Scientist: The target is an Immunity protein 35 domain-containing protein from Actinomycetes.

Target sequence: MIFTRRDGNHLAGVLVYDDSEYGFSFNARSAAALGERLGSKGVASILIDTLQLEVDIESGEILFAWGYFPNVRSEVSELRVPAITSGRVVISSEDIFDPGVSYEVPGSRWRTLYDPSSGWVAICTREAVDADFVEVAEGVVLGIERGGLASVWLKPVFR

Starting binder: SRKLTEEEIEKYVDLVHGNLEKILSKILEYAKEDIEKNGFTEEEALELLKRAVKFLIKHDVKKVARSFKISEKDAKIILEKAWNRFLKELQ

The predicted pose of the binder on its target:
Amino acid sequence: MIFTRRDGNHLAGVLVYDDSEYGFSFNARSAAALGERLGSKGVASILIDTLQLEVDIESGEILFAWGYFPNVRSEVSELRVPAITSGRVVISSEDIFDPGVSYEVPGSRWRTLYDPSSGWVAICTREAVDADFVEVAEGVVLGIERGGLASVWLKPVFR
Amino acid sequence: SRKLTEEEIEKYVDLVHGNLEKILSKILEYAKEDIEKNGFTEEEALELLKRAVKFLIKHDVKKVARSFKISEKDAKIILEKAWNRFLKELQ
Repeated sequence: MIFTRRDGNHLAGVLVYDDSEYGFSFNARSAAALGERLGSKGVASILIDTLQLEVDIESGEILFAWGYFPNVRSEVSELRVPAITSGRVVISSEDIFDPGVSYEVPGSRWRTLYDPSSGWVAICTREAVDADFVEVAEGVVLGIERGGLASVWLKPVFR
Repeated sequence: SRKLTEEEIEKYVDLVHGNLEKILSKILEYAKEDIEKNGFTEEEALELLKRAVKFLIKHDVKKVARSFKISEKDAKIILEKAWNRFLKELQ
């Protein structure tokens, strides 16, 4: 599973974390803008702990994040938000993705950190290092190093 | 708009059911850890599972619709069938 940065703008919208439902949802600002990124083969997901990164199967483009995530605040830490740039990320895999299926990142173990002073959430591997940080959707940032997913950084509106 | 065949419905139900098993198995692992390590009662763990199920049902309709490029109405039918299969297998 290889993550590759591409030129382009992130998907505009609002990432929400609903404390009563223990979950992330993403509301694209424009249904048409989301629709333009959807190919003919449907979508699958990349599973980061219980978070889901929505992926267009035809292009491999990561669209946004959503999912049940009860442990969003379980570990509090001061986070230094990295330099972030707008862009797109595509995945490629040796396996063919089936529509409607969620696929784990091989060999990864995820740790979730919450910074209450900034509202940032970081979901990272224990071996996280410097990475290229790409905002693929508003409030959804992927930390990519040498084709690997090192971290997911989220800036939700808490409700 | 194209109507789904019975064969397509059954295929999509199989895929959705398999994915539900995967996601809920991870959630059940968290519930077990909460009981064993954090002193959760079985009642508290069951409540967390119920909230997770409610969230997944609410949001999976849109994912199923996008996944198979079908209406949300048809996606709801597929998700309900997959969910009912999952419940029968727990019994």

All structures and binding outcomes here come from computer prediction rather than measurement.

Do K to L at binder position 58 and K to P at 63 give the target a stronger partner?

Colleague: No, a weaker one is predicted. Both sit in the binder's second helix. K58 loses its salt bridge to target E21, and P63 still touches target W66 but lacks the lysine's hydrogen bonds to S45, Q52 and S102. Proline also tends to disrupt helices, though either replacement could be responsible.

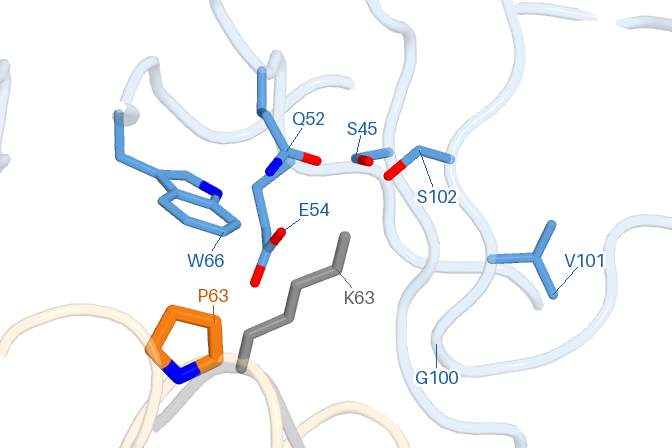
K to P at 63 near target S45, Q52, W66 and S102, with the old side chain gray, the new one orange and target residues blue. In every panel, a dashed line is a polar contact in that particular model; the text follows the consensus of the predictions, so the two can differ.

Scientist: Starting from the original again, is K to D at 26, K to V at 63 and F to Y at 68 expected to keep, gain or lose binding?

Colleague: It is likely to lose a great deal, and the model cannot place this candidate reliably. Originally, binder K26 pairs with target E104 and lies against D49, so an aspartate might be repelled. Valine cannot make K63's hydrogen bonds, and F68's contact with target P99 may change too. The causes can't be separated.

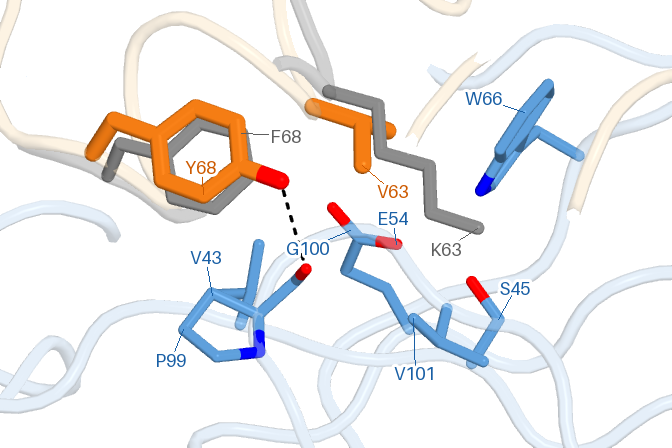
K to V at 63 and F to Y at 68, with target S45, W66 and P99.

Scientist: Does I to N at 27 reduce the binder's hold?

Colleague: Yes, the predicted hold is reduced. Both side chains reach from the first helix to target Y68, but a polar amide is probably a poorer match for that aromatic ring than a hydrocarbon.

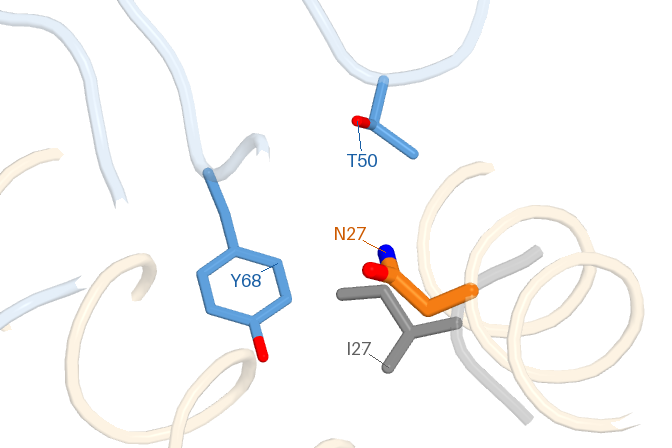
I to N at 27, beside target T50 and Y68.

Scientist: Does K to I at 69 make a stronger partner?

Colleague: Yes, a stronger one in the prediction, so it becomes the best design so far. In the binder's loop, lysine touches target S40 and hydrogen-bonds to the G39 backbone. Isoleucine gives up that bond but lies along S40, K41 and G42. Covering more of this target loop seems to outweigh that loss and binder S67's lost contacts with target P99 and G100.

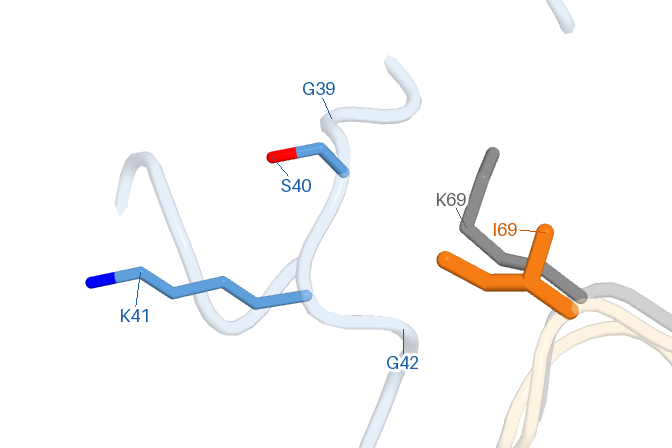
K to I at 69, beside target residues G39 to G42.

Scientist: Building on that, what is expected of L to I at 48?

Colleague: It is likely to keep about the same binding, and isn't adopted. This second-helix residue trades side-chain contact with target Y22 for Y68. Its hydrogen bond to Y68 survives, which makes sense because it comes from the binder's backbone.

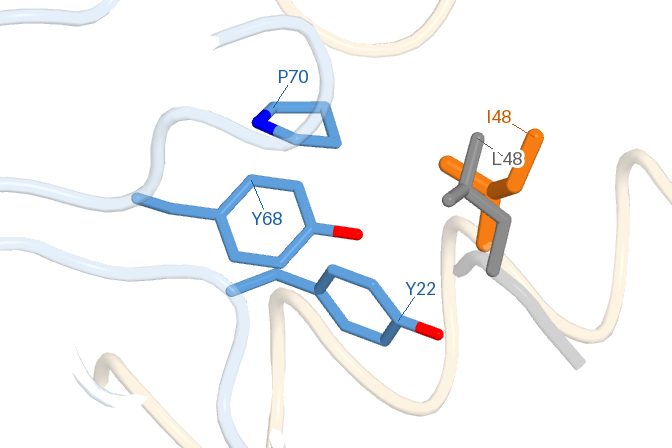
L to I at 48, among target Y22, Y68 and P70.

Scientist: Do N to D at 19 and E to K at 80 loosen the hold?

Colleague: No, the modelled hold becomes firmer, and both are carried forward. In the first helix, D19 touches target V101 and hydrogen-bonds to S102, just as asparagine does. Position 80, in the third helix, has no lasting target contact either way. Binder S67 regains its bond to the target's G100 backbone, but the contacts don't reveal which replacement helps.

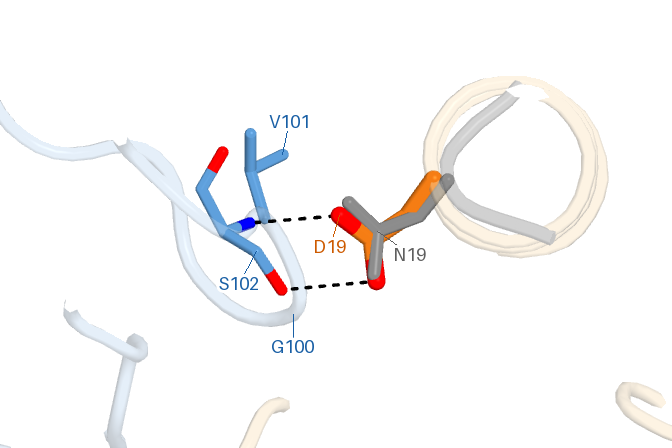
N to D at 19, beside target G100, V101 and S102.

Scientist: Is the partner stronger with I to L at 23, K to H at 63 and I to Q at 69?

Colleague: No, it is predicted to be equivalent, so none is kept. L23, in the first helix, only grazes target L47, where isoleucine rests. H63 stays against target W66 and hydrogen-bonds to E54 instead of Q52 and S102. Q69 touches target S40 and G42 and restores the bond to the G39 backbone. Gains and losses may cancel.

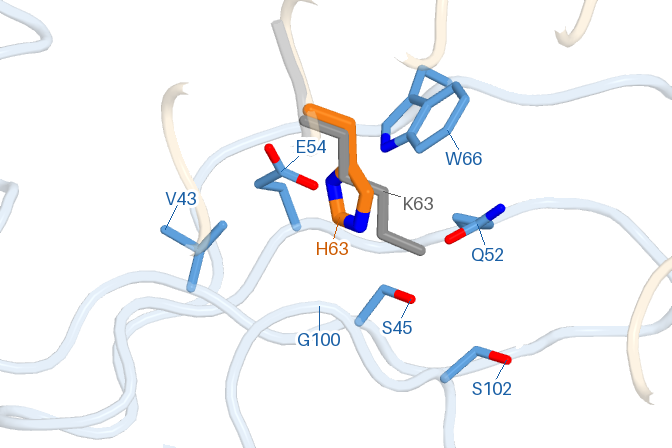
K to H at 63, with target Q52, E54, W66 and S102.

Scientist: Should L to M at 15 with K to R at 63 keep, gain or lose binding?

Colleague: It is likely to lose binding. First-helix residue 15 shifts from target V101 to P99. Arginine keeps the contacts with target W66 and S102, and bonds to S45 and the G100 backbone in place of Q52. Those contacts look reasonable and don't explain the decline.

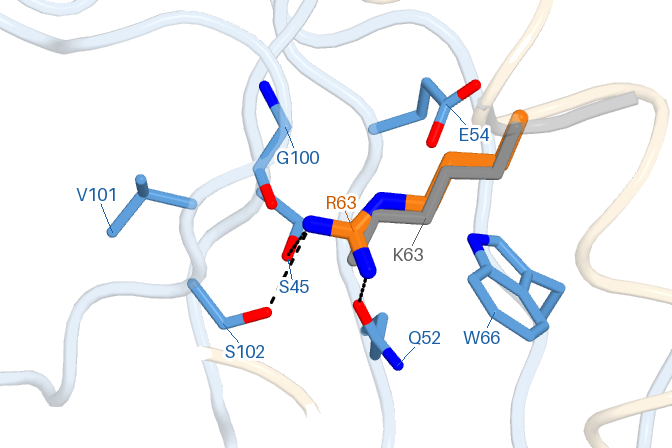
K to R at 63, with target S45, Q52, W66, G100 and S102.

Scientist: Does I to V at 69 weaken the hold?

Colleague: Yes, the computed hold is reduced. Valine, one carbon smaller, only brushes target S40, K41 and G42, where isoleucine fits closely. Being hydrophobic is apparently not enough here without the reach.

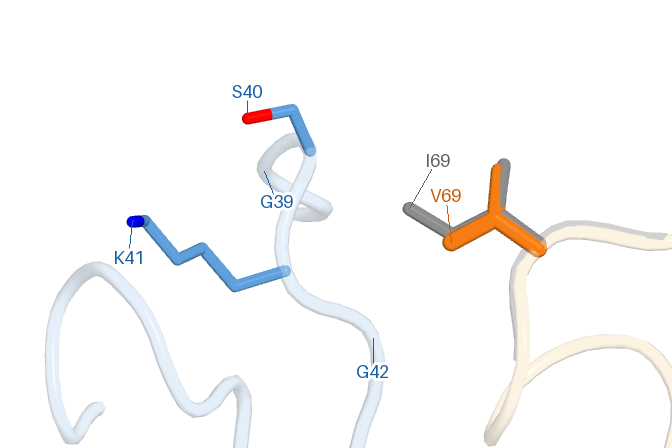
I to V at 69, beside target S40, K41 and G42.

Scientist: Does L to A at 15 give a stronger partner?

Colleague: Yes, a stronger one is predicted, and it is now the best design so far. Alanine gives up leucine's contact with target V101, and binder K26 leaves target L47, so contacts don't account for the gain. A small, helix-friendly residue might let the binder settle more comfortably, but that is a guess.

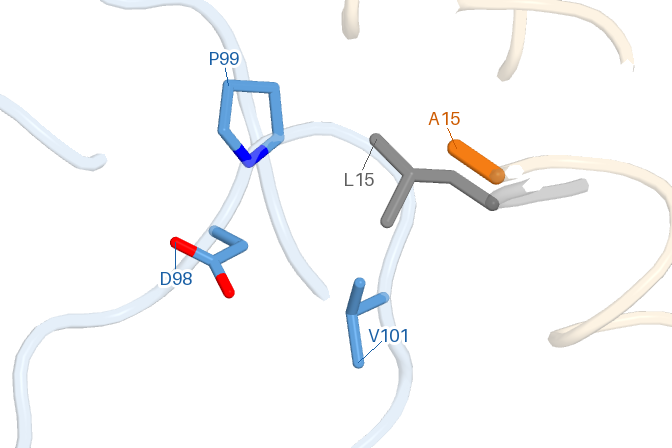
L to A at 15, near target D98, P99 and V101.

Scientist: What is expected of I to V at 27, F to I at 55 and R to W at 66?

Colleague: A large loss of binding is likely. V27 still meets target Y68. In the second helix, I55 retains target E21 and Y68 but loses the phenyl ring's contact with G23, W66 and G67. The new tryptophan spreads onto target L34, L63 and F64, yet sacrifices arginine's salt bridge to E54. The lost ring or charge pair may matter more than that extra surface.

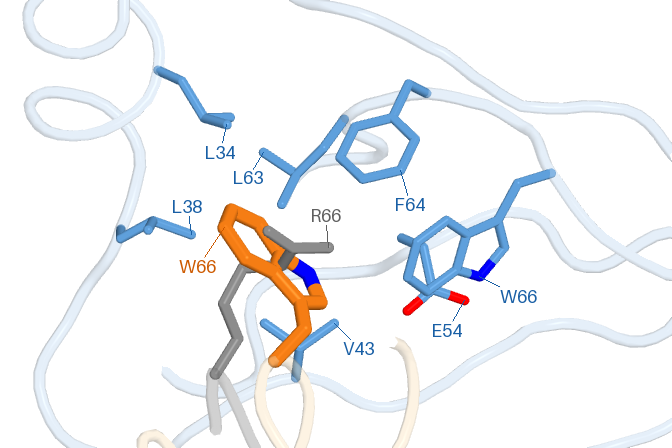
R to W at 66, among target L34, L38, V43, E54, L63 and F64.

Scientist: Do I to V at 27 and K to F at 63 reduce the hold?

Colleague: No, the predicted hold is essentially unaffected, and neither is adopted. Valine again touches target Y68. F63 gives up lysine's hydrogen bonds and nestles among target V43, A44, S45, E54, W66 and G100. Broad contact from the ring plausibly makes up for the polar bonds.

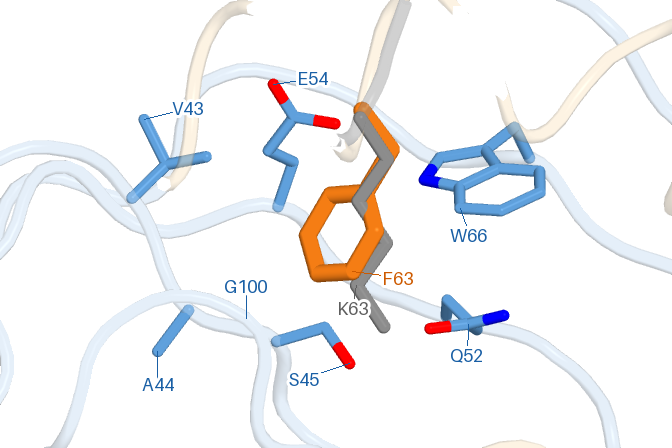
K to F at 63, with target V43, A44, S45, E54, W66 and G100.

Scientist: Do L to F at 48, S to I at 67 and I to M at 69 make a stronger partner?

Colleague: No, a far weaker one is predicted, with no dependable binding arrangement. Binder S67 normally hydrogen-bonds to the target backbone at V43 and G100, which an isoleucine side chain cannot do. Phenylalanine might crowd target Y22, and methionine might fit the S40 loop differently. Any of these could contribute.

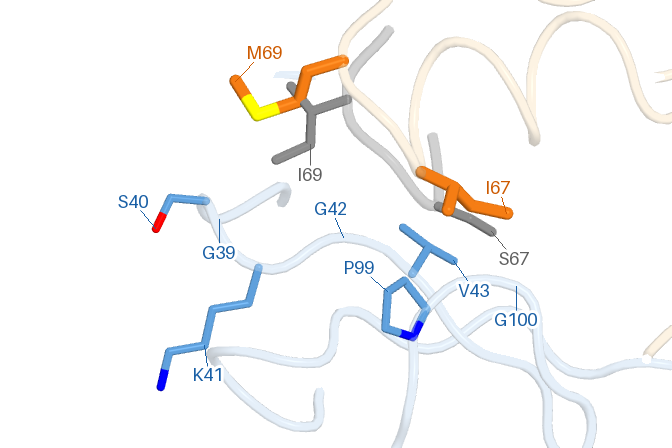
S to I at 67 and I to M at 69, with target G39 to V43, P99 and G100.

Scientist: Would I to L at 27, L to I at 49 and K to L at 58 be expected to keep, gain or lose binding?

Colleague: They are likely to lose it heavily. L27 touches target T50 as well as Y68, while second-helix residue 49 stays off the target. L58 loses the salt bridge to target E21. Both candidates lacking that lysine decline, which suggests it matters, though neither changes it alone.

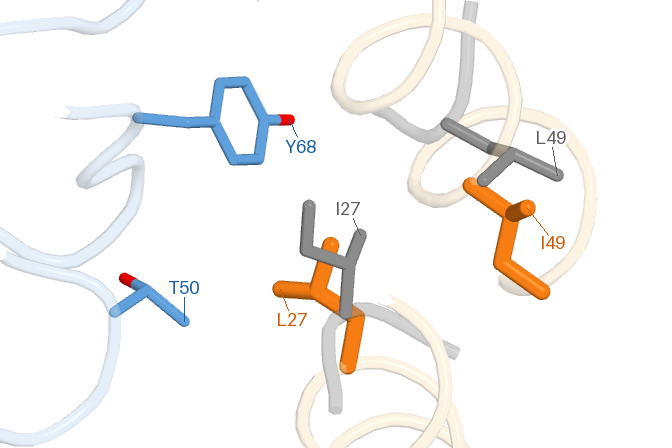
I to L at 27 and L to I at 49, with target T50 and Y68.

Scientist: Is the hold reduced by I to V at 27 with Y to F at 30?

Colleague: No, the modelled hold is about the same, so the best design so far stands. V27 remains against target Y68. On the same helix, F30 keeps target P70 and exchanges N71 for D49 and T50. The tyrosine hydroxyl appears dispensable in this pairing.

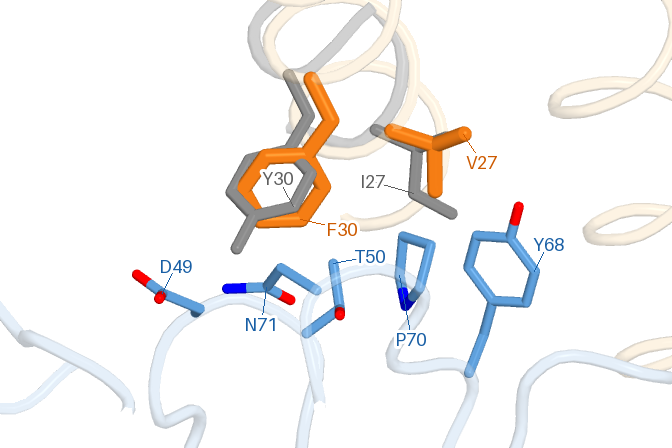
Y to F at 30 and I to V at 27, with target D49, T50, Y68, P70 and N71.

Scientist: Do D to Q at 34, E to D at 47 and K to F at 63 give a stronger partner?

Colleague: Yes, a stronger one is predicted, and all are kept. F63 again trades hydrogen bonds for broad contact around target V43 and W66. Q34, in the first helix, stays clear of the target, while D47, in the second, just grazes target Y22. Binder R51 switches its hydrogen bonding from Y22 to the target backbone at D19 and S20. Since F63 alongside V27 brings no gain, it can't take the credit alone.

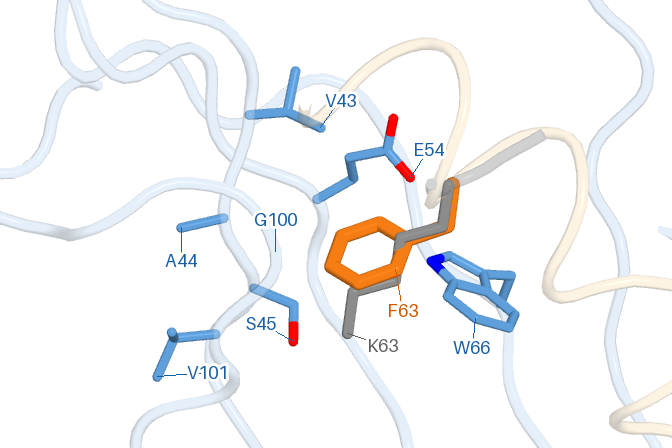
K to F at 63, surrounded by target V43, A44, S45, E54, W66 and G100.

Scientist: Which design is best overall?

Colleague: That one, with a confidently modelled interface and far better predicted binding than the start. It carries the new residues A15, D19, Q34, D47, F63, I69 and K80.

Final binder: SRKLTEEEIEKYVDAVHGDLEKILSKILEYAKEQIEKNGFTEEEALDLLKRAVKFLIKHDVKFVARSFIISEKDAKIILKKAWNRFLKELQ

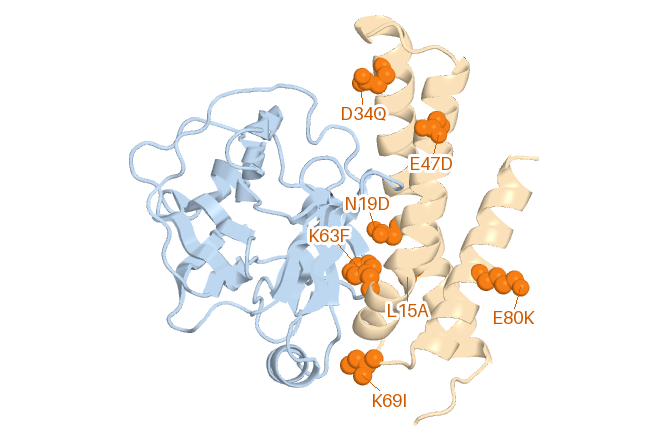
The final complex, with the target pale blue, the binder pale orange and side chains that differ from the start as orange spheres.

Scientist: What does this target want from a binder?

Colleague: The predictions favor a hydrophobic center over target W66 and Y68, with phenylalanine at binder position 55 and isoleucine or valine at 27. Phenylalanine suits 63, where lysine also serves. Around that center, the best design keeps binder K26, K58 and R66 paired with target E104, E21 and E54. Binder D19, R51 and S67 hydrogen-bond to the target's backbone, though evidence for these polar positions comes only from modelled contacts and combined replacements.

Single replacements give the clearest guidance: the predictions favor alanine over leucine at 15 and isoleucine at 69, and disfavor asparagine at 27 and valine or lysine at 69. More tentatively, they argue against removing the salt bridges, shrinking F55, putting proline or valine at 63, or making 67 bulky and nonpolar.